Scientist: A tyrosine stands out at one end of this site, along a helical surface of alanines, valines and charged residues. The target is an RNA polymerase sigma factor 70 region 4 type 2 domain-containing protein from Actinomycetaceae.

Its sequence is: MVTKKQRAKLDPAVIAEKLRAAHAMRVEADRVTKYYVEEAVRAGMSWSDIGRCLEVTKQSAHRKYAAGLPRDLRNPS

The starting minibinder, 83 residues long, is: SSPYVREALRLLRELERVPDTDIEGVIDYILQIFKNLAKVIAESNSISDLRAAYSIIQQAKVKLDRGLEARERRLAAASGESN

Modelled complex:
């Protein structure tokens, strides 16, 4: 059996620093994703197209991103 | 220190020279930084390297904040909206 990276899992202090860095990276990557979802909408991509890119349903993509769109891209009230 | 930390630091210096109004240039450097820091997170058990990775991400965040704010101002100006 191939041994996994046992050292990284054994020291809780190392794990905590990895988790902190990974979480920070994910937060910023989510902001980049949001930017490109907005650009996709400006370019005329459908929520089905966007969902396919993100590997989620169009309903999930719409639910996650539509409320946060700049006002000029939403149905204004 | 990890060569991936050193490369991420070099890229961070390049990122600081990108104009805030060049949001796609800002994002491109941030993604290159993340490619290197993913290697640090996956491969390093050095607490100092991992803390450096976190610090680099926080500095990249400041630049992304400024780029997104600059974009929001341009979008508001183009539409005639305030805020």
């Amino acid at each position: 059996m191939v041994t996994k990276k046992q050292r990284a899992k054994l020291d809780p202090a190392v794990i905590a620093e990895k988790l902190r860095a990974a979480h920070a990276m994910r937060v910023e990557a989510d902001r980049v994703t949001k930017y490109y979802v907005e650009e996709a909408v400006r370019a005329g991509m459908s929520w089905s197209d966007i969902g396919r890119c993100l590997e989620v349903t169009k309903q999930s993509a719409h639910r996650k991103y539509a409320a946060g769109l700049p006002r000029d891209l939403r149905n204004p009230s | 220190s990890s060569p991936y930390v050193r490369e991420a630091l070099r890229l961070l210096r390049e990122l600081e020279r990108v104009p805030d109004t060049d949001i796609e240039g800002v994002i491109d450097y941030i993604l290159q930084i993340f490619k290197n820091l993913a290697k640090v997170i996956a491969e390093s058990n050095s607490i100092s390297d991992l803390r450096a990775a976190y610090s680099i991400i926080q500095q990249a965040k400041v630049k992304l904040d400024r780029g997104l704010e600059a974009r929001e101002r341009r979008l508001a100006a183009a539409s005639g909206e305030s805020n």

Colleague: That tyrosine is the target's Tyr35, and the binder's second and third helices lie along that surface. All structures and shifts in binding here are computed, with none measured.

Scientist: What happens with E24L in the binder's second helix, plus Q58I and K61N in its third?

Colleague: They are predicted to destabilize the complex greatly. Binder Glu24 hydrogen-bonds to target Tyr35, which leucine cannot do, while Lys61 lies against target Glu28 and Gln58 only grazes target Ala24. The variant has no reliable placement, so the cause is uncertain. The start remains the working design.

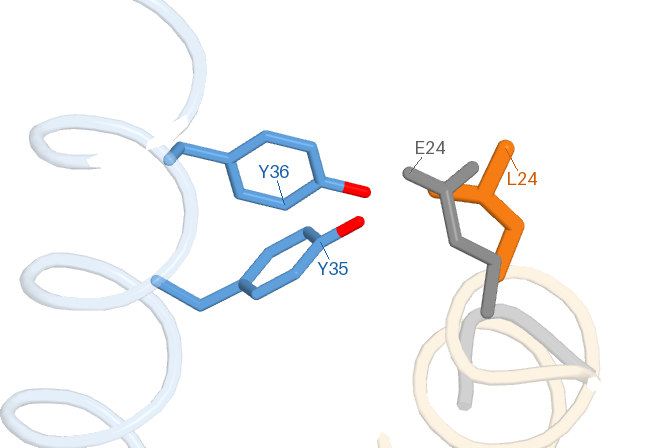
E24L is shown near target Tyr35 and Tyr36, with the old side chain gray, the new one orange and target residues blue. These views use one predicted model apiece and draw its polar contacts as dashes; the text follows the consensus of the predictions, so the two can differ.

Scientist: How about L50I, R71K and L75D, all in the third helix?

Colleague: Predicted stability stays about the same, so they are not kept. Isoleucine preserves the packing on target Glu17 and Lys18. Lysine keeps the salt bridge to target Glu39 but loses the one to Glu38, while aspartate gains one to target Arg42. The gains and losses may cancel.

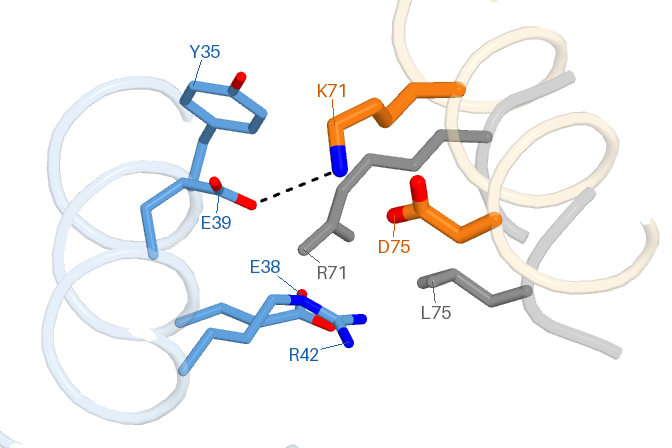
R71K and L75D are shown with target Tyr35, Glu38, Glu39 and Arg42.

Scientist: And L37I in the second helix, with L50R and K61M?

Colleague: A large destabilization is predicted, with no dependable binding position. Binder Leu50 normally rests on target Glu17 and Lys18, where arginine may fit poorly, and methionine removes a positive charge near target Glu28. Binder Leu37 only brushes target Met25. No change can be blamed alone.

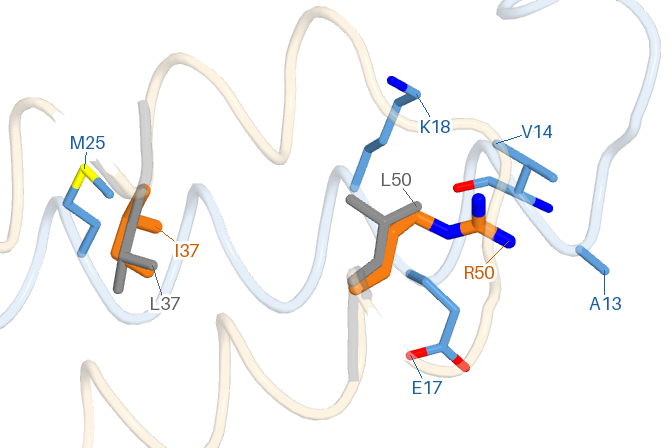
L50R and L37I are laid onto the earlier design's pose near target Glu17, Lys18 and Met25.

Scientist: What do R51N and K61R do in the third helix?

Colleague: They are predicted to leave stability essentially unchanged, and are set aside. Asparagine gives up binder Arg51's salt bridge to target Glu17. Arginine at 61 still lies against target Glu28, without lysine's close approach to the like-charged target Arg31. Either the bridge matters little or that relief offsets it.

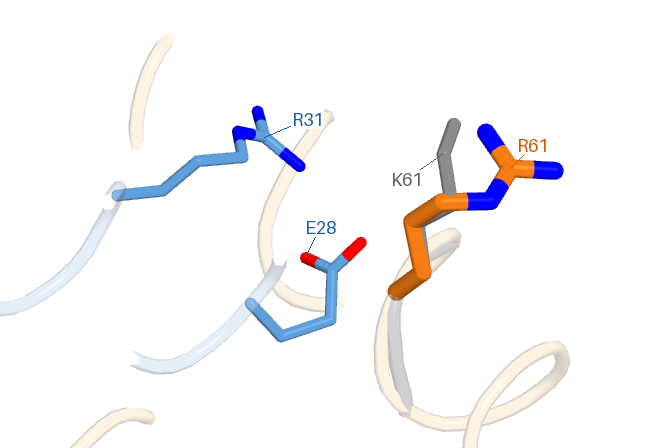
K61R is shown with target Glu28 and Arg31.

Scientist: What about K35A alone, in the second helix?

Colleague: It is predicted to stabilize the complex, and joins the working design. Neither side chain steadily touches the target, so contacts do not explain this. Alanine favors helices and might support the binder's fold.

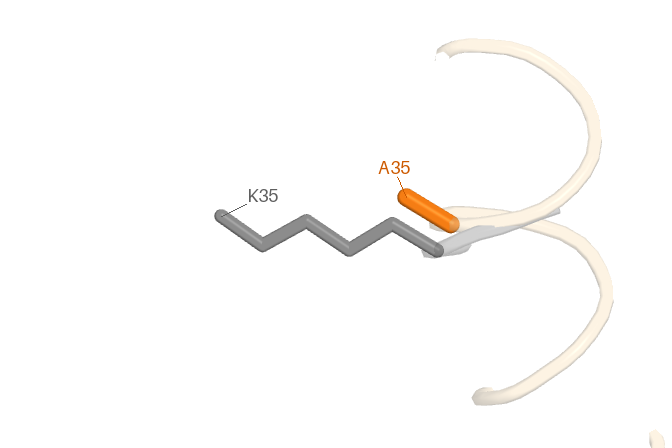
K35A is shown with no target residue close enough to draw.

Scientist: Suppose we combine I27A in the second helix with I47V in the third?

Colleague: That design is predicted to destabilize the complex severely. Binder Ile27 nestles against target Val32, Tyr35 and Tyr36, while Ile47 covers target Ala13, Val14 and Glu17. Shortening both plausibly removes packing at opposite ends of the interface, though the variant cannot be placed with confidence.

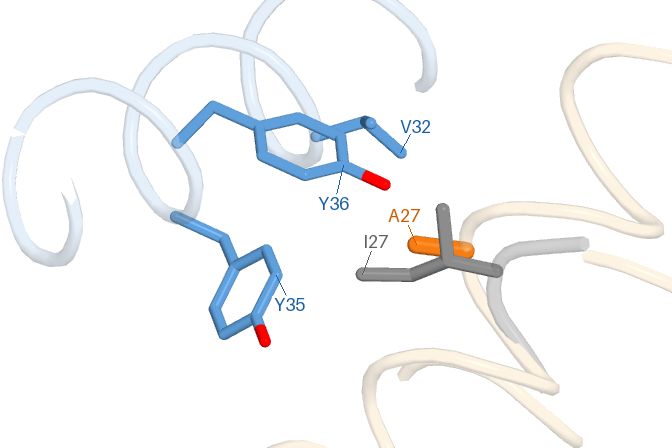
I27A is shown with target Val32, Tyr35 and Tyr36.

Scientist: How does S44A, in the loop between those helices, fare with L68Q and L75W in the third?

Colleague: Strong destabilization is predicted. Binder Ser44 makes a backbone hydrogen bond with target Lys18, Leu68 grazes target Arg31 and Tyr35, and Leu75 now only skims target Arg42, Pro70 and Asp72. Tryptophan adds bulk and glutamine polarity, but without a trustworthy pose the cause stays open.

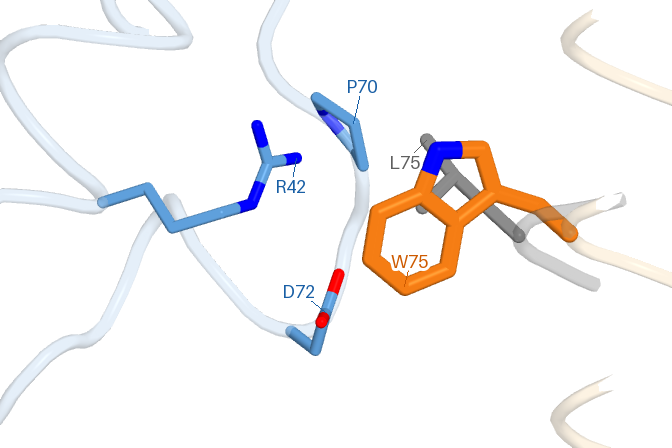
L75W is shown with target Arg42, Pro70 and Asp72.

Scientist: And R71H by itself?

Colleague: It is predicted to destabilize the complex, so arginine stays. Histidine still leans on target Tyr35, but it is shorter and mostly neutral, and the salt bridge to target Glu39 disappears. That loss may be the cost in this setting.

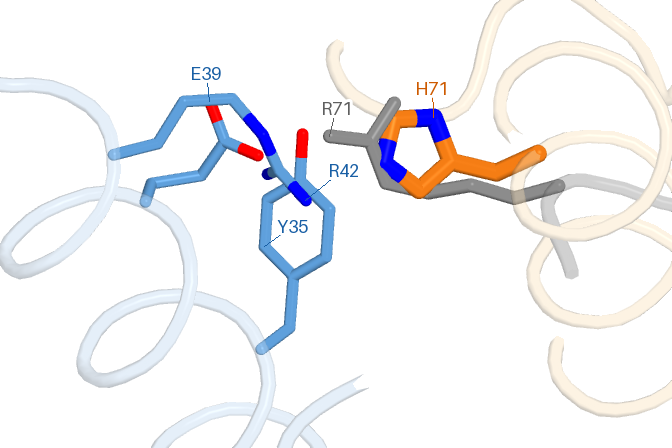
R71H is shown with target Tyr35, Glu39 and Arg42.

Scientist: What if R71H comes with neighboring E72R and with A38S in the second helix?

Colleague: Together they are predicted to stabilize the complex, and all three are carried forward. The bridge to target Glu39 is again lost, but binder Leu68 now settles against target Tyr35. Binder Ser38, like alanine, hardly reaches target Met25, and Arg72 sits near the like-charged target Arg31. The added packing may compensate, though the roles of A38S and E72R cannot be separated.

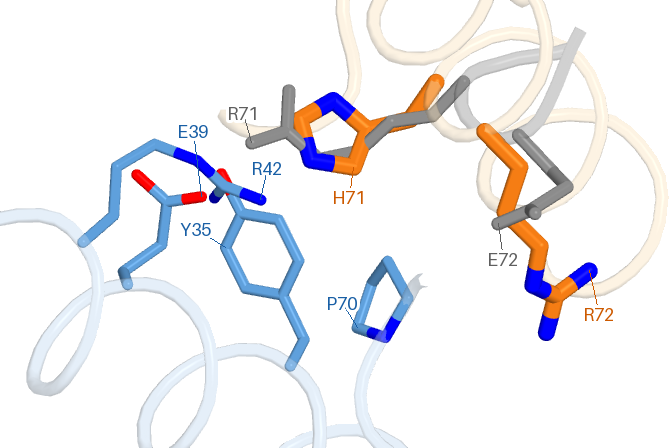
R71H and E72R are shown with target Tyr35, Glu39, Arg42 and Pro70.

Scientist: What comes of E24F, S38I and L50H?

Colleague: The prediction is a much less stable complex, with no convincing placement. Binder Glu24 now hydrogen-bonds to both target Tyr35 and Tyr36, and phenylalanine has no oxygen to do so. Isoleucine adds bulk near target Met25, and histidine puts a polar ring beside target Glu17 and Lys18. Any could contribute.

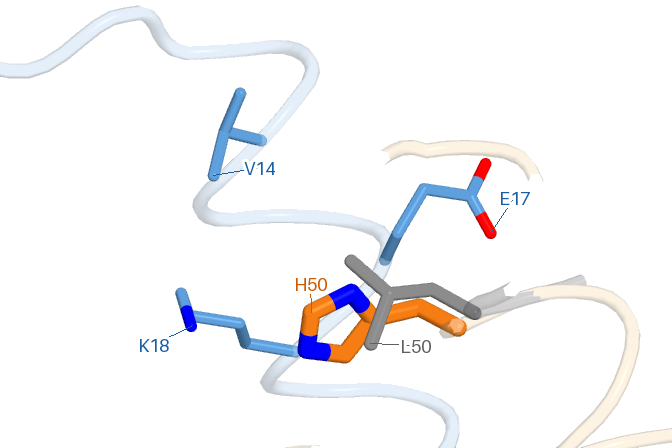
L50H is shown with target Val14, Glu17 and Lys18.

Scientist: How about R51D with L68E?

Colleague: The pair is predicted to destabilize the complex sharply. Aspartate replaces a salt bridge to target Glu17 with a nearby like charge. Glutamate gains a bridge to target Arg31 but gives up leucine's packing on that residue and Tyr35. Binder Glu24 also loses its bond to target Tyr36. The new bridge apparently cannot repay all this.

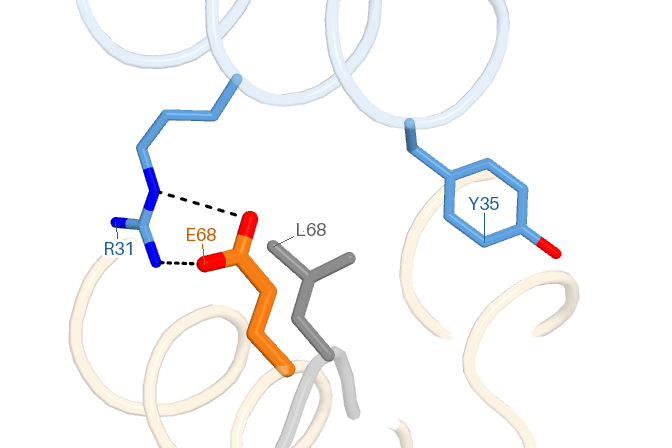
L68E is shown with target Arg31 and Tyr35.

Scientist: What does E16N do in the first helix?

Colleague: Destabilization is predicted, so it is dropped. Neither residue has a lasting target contact to explain it. Asparagine suits helices less well than glutamate, which might unsettle the binder itself.

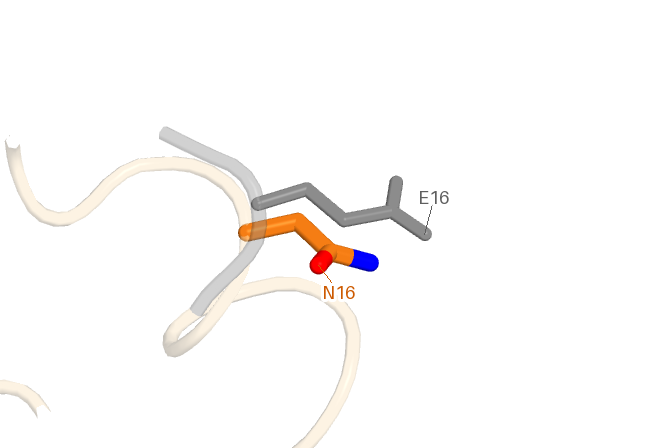
E16N is shown with no target residue within drawing range.

Scientist: And I27T together with L50M?

Colleague: They are predicted to destabilize the complex greatly. Threonine keeps touching target Val32 and hydrogen-bonds to Tyr36, but leaves Tyr35, and binder Glu24 loses its bonds to both tyrosines. Methionine retains leucine's contacts with target Glu17 and Lys18. That points toward position 27 without isolating it.

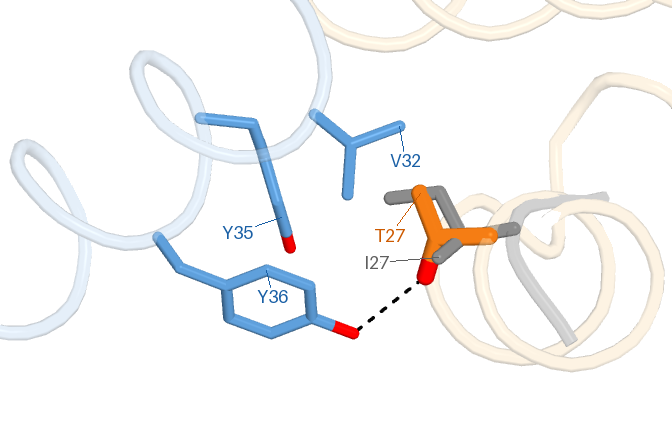
I27T is shown with target Val32, Tyr35 and Tyr36.

Scientist: What about I27L and F34L, both in the second helix?

Colleague: This design is predicted to destabilize the complex. Binder Leu27 misses target Tyr36, and Glu24's bonds to both target tyrosines vanish. Binder Leu34 still meets target Met25, Glu28 and Ala29, as phenylalanine does. New salt bridges to target Glu28 and Glu38 do not make up the difference, suggesting that shape matters as well as hydrophobicity.

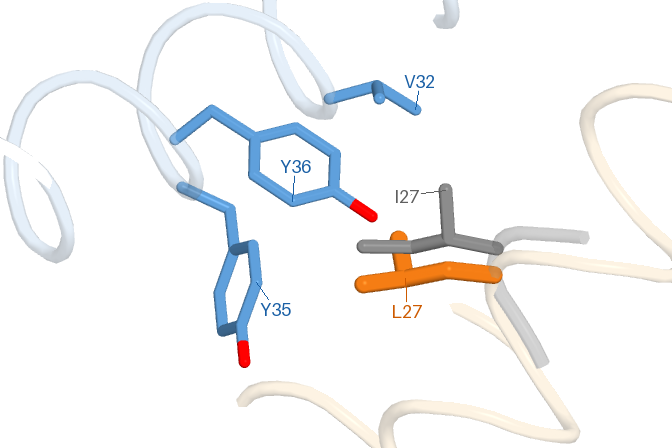
I27L is shown with target Val32, Tyr35 and Tyr36.

Scientist: How do L50E and Y54A fare in the third helix?

Colleague: A large loss of stability is predicted. Binder Tyr54 spreads over target Arg20, Ala21 and Ala24, and alanine holds none of those contacts. Glutamate adds a salt bridge to target Lys18, but binder Asn45 and Ile47 come away from target Val14. The lost packing probably outweighs the charge pair.

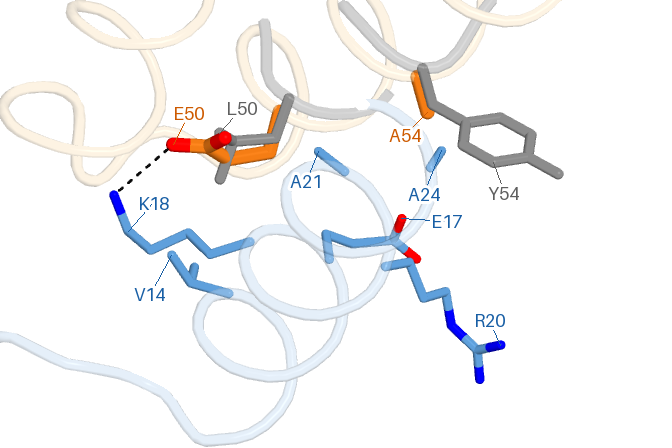
L50E and Y54A are shown with target Glu17, Lys18, Arg20, Ala21 and Ala24.

Scientist: Suppose I23H, in the second helix, goes with S38I and L75Q?

Colleague: That combination is predicted to destabilize the complex heavily, and yields no reliable pose. Polar side chains replace binder Ile23, which rests on target Tyr35, and Leu75, which rests on target Arg42. S38I again adds bulk near target Met25, but its own effect is unknown.

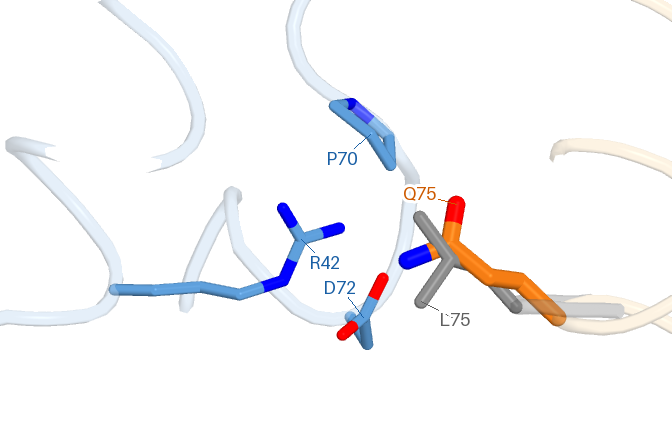
L75Q is shown with target Arg42, Pro70 and Asp72.

Scientist: What about D28S in the second helix and A60V in the third?

Colleague: They are predicted to stabilize the complex, and both enter the working design. Neither position steadily meets the target before or after, so contacts offer no explanation. An effect on the binder's own packing or charge is possible.

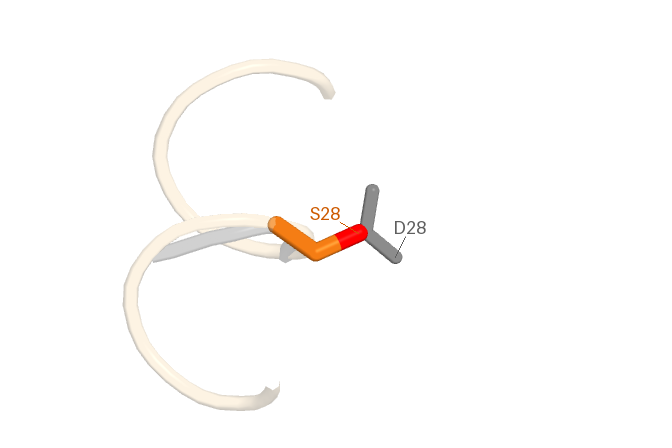
D28S is shown with no target residue near enough to include.

Scientist: And F34R, with N45V in the loop and L64M in the third helix?

Colleague: These are predicted to destabilize the complex greatly. Arginine brings a charge against the nonpolar target Met25 and Ala29 and loses contact with Glu28. Valine gives up binder Asn45's hydrogen bond to target Lys18 and most of its contact with Val14. Methionine keeps target Arg31 and also reaches Val32, apparently too little to compensate.

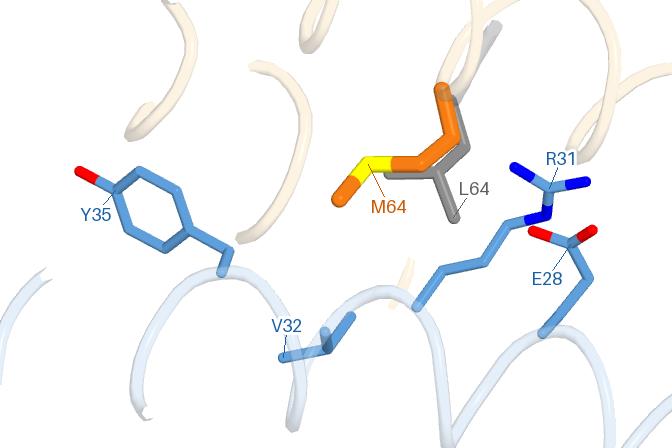
L64M is shown with target Glu28, Arg31, Val32 and Tyr35.

Scientist: What does V26I do in the second helix?

Colleague: Predicted stability hardly moves, and valine stays. Both residues are branched and nonpolar, and neither steadily touches the target, which fits a neutral result.

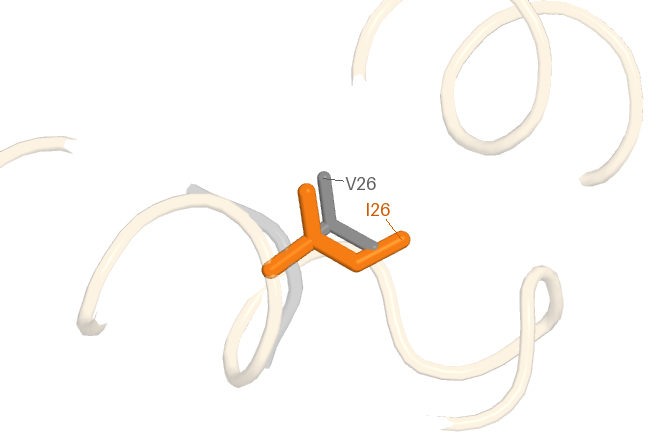
V26I is shown with no target residue close enough to draw.

Scientist: Which design comes out best overall?

Colleague: The one carrying D28S, K35A, A38S, A60V, R71H and E72R. It is predicted to form a far more stable complex than the start, with a confidently modelled interface in which binder His71 also hydrogen-bonds to target Glu39.

Its sequence is: SSPYVREALRLLRELERVPDTDIEGVISYILQIFANLSKVIAESNSISDLRAAYSIIQQVKVKLDRGLEAHRRRLAAASGESN

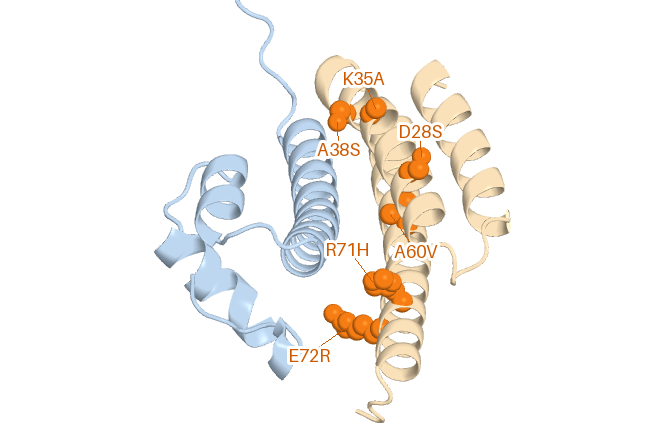
The whole final complex is shown with the target pale blue, the binder pale orange and side chains that differ from the start as orange spheres.

Scientist: So what does this target want from a binder?

Colleague: The predictions favor a well-fitted nonpolar strip with polar contacts along it. Around target Tyr35 and Tyr36, that means isoleucine at binder position 27, a hydrogen-bond acceptor at 24, and packing from Ile23, Leu68 and His71. In the middle, binder Phe34 and Tyr54 supply aromatic rings that, with Ile41 and Ile57, cover the target's alanines and Met25. At the other end, binder Ile47 and Leu50 pack along the stretch from target Ala13 to Lys18, while the binder's Ser44 and Asn45 hydrogen-bond to that lysine. Binder Arg51 and Asp65 pair with target Glu17 and Arg31, respectively.

The predictions disfavor shrinking, reshaping or charging the main packing residues, although isoleucine appears tolerated at 50. They also disfavor an acid facing target Glu17, and trading packing for a salt bridge. Most of these lessons come from combined changes, so they remain inferences. Several favored changes make no steady target contact, so the predictions support preserving the interface while exploring the positions around it.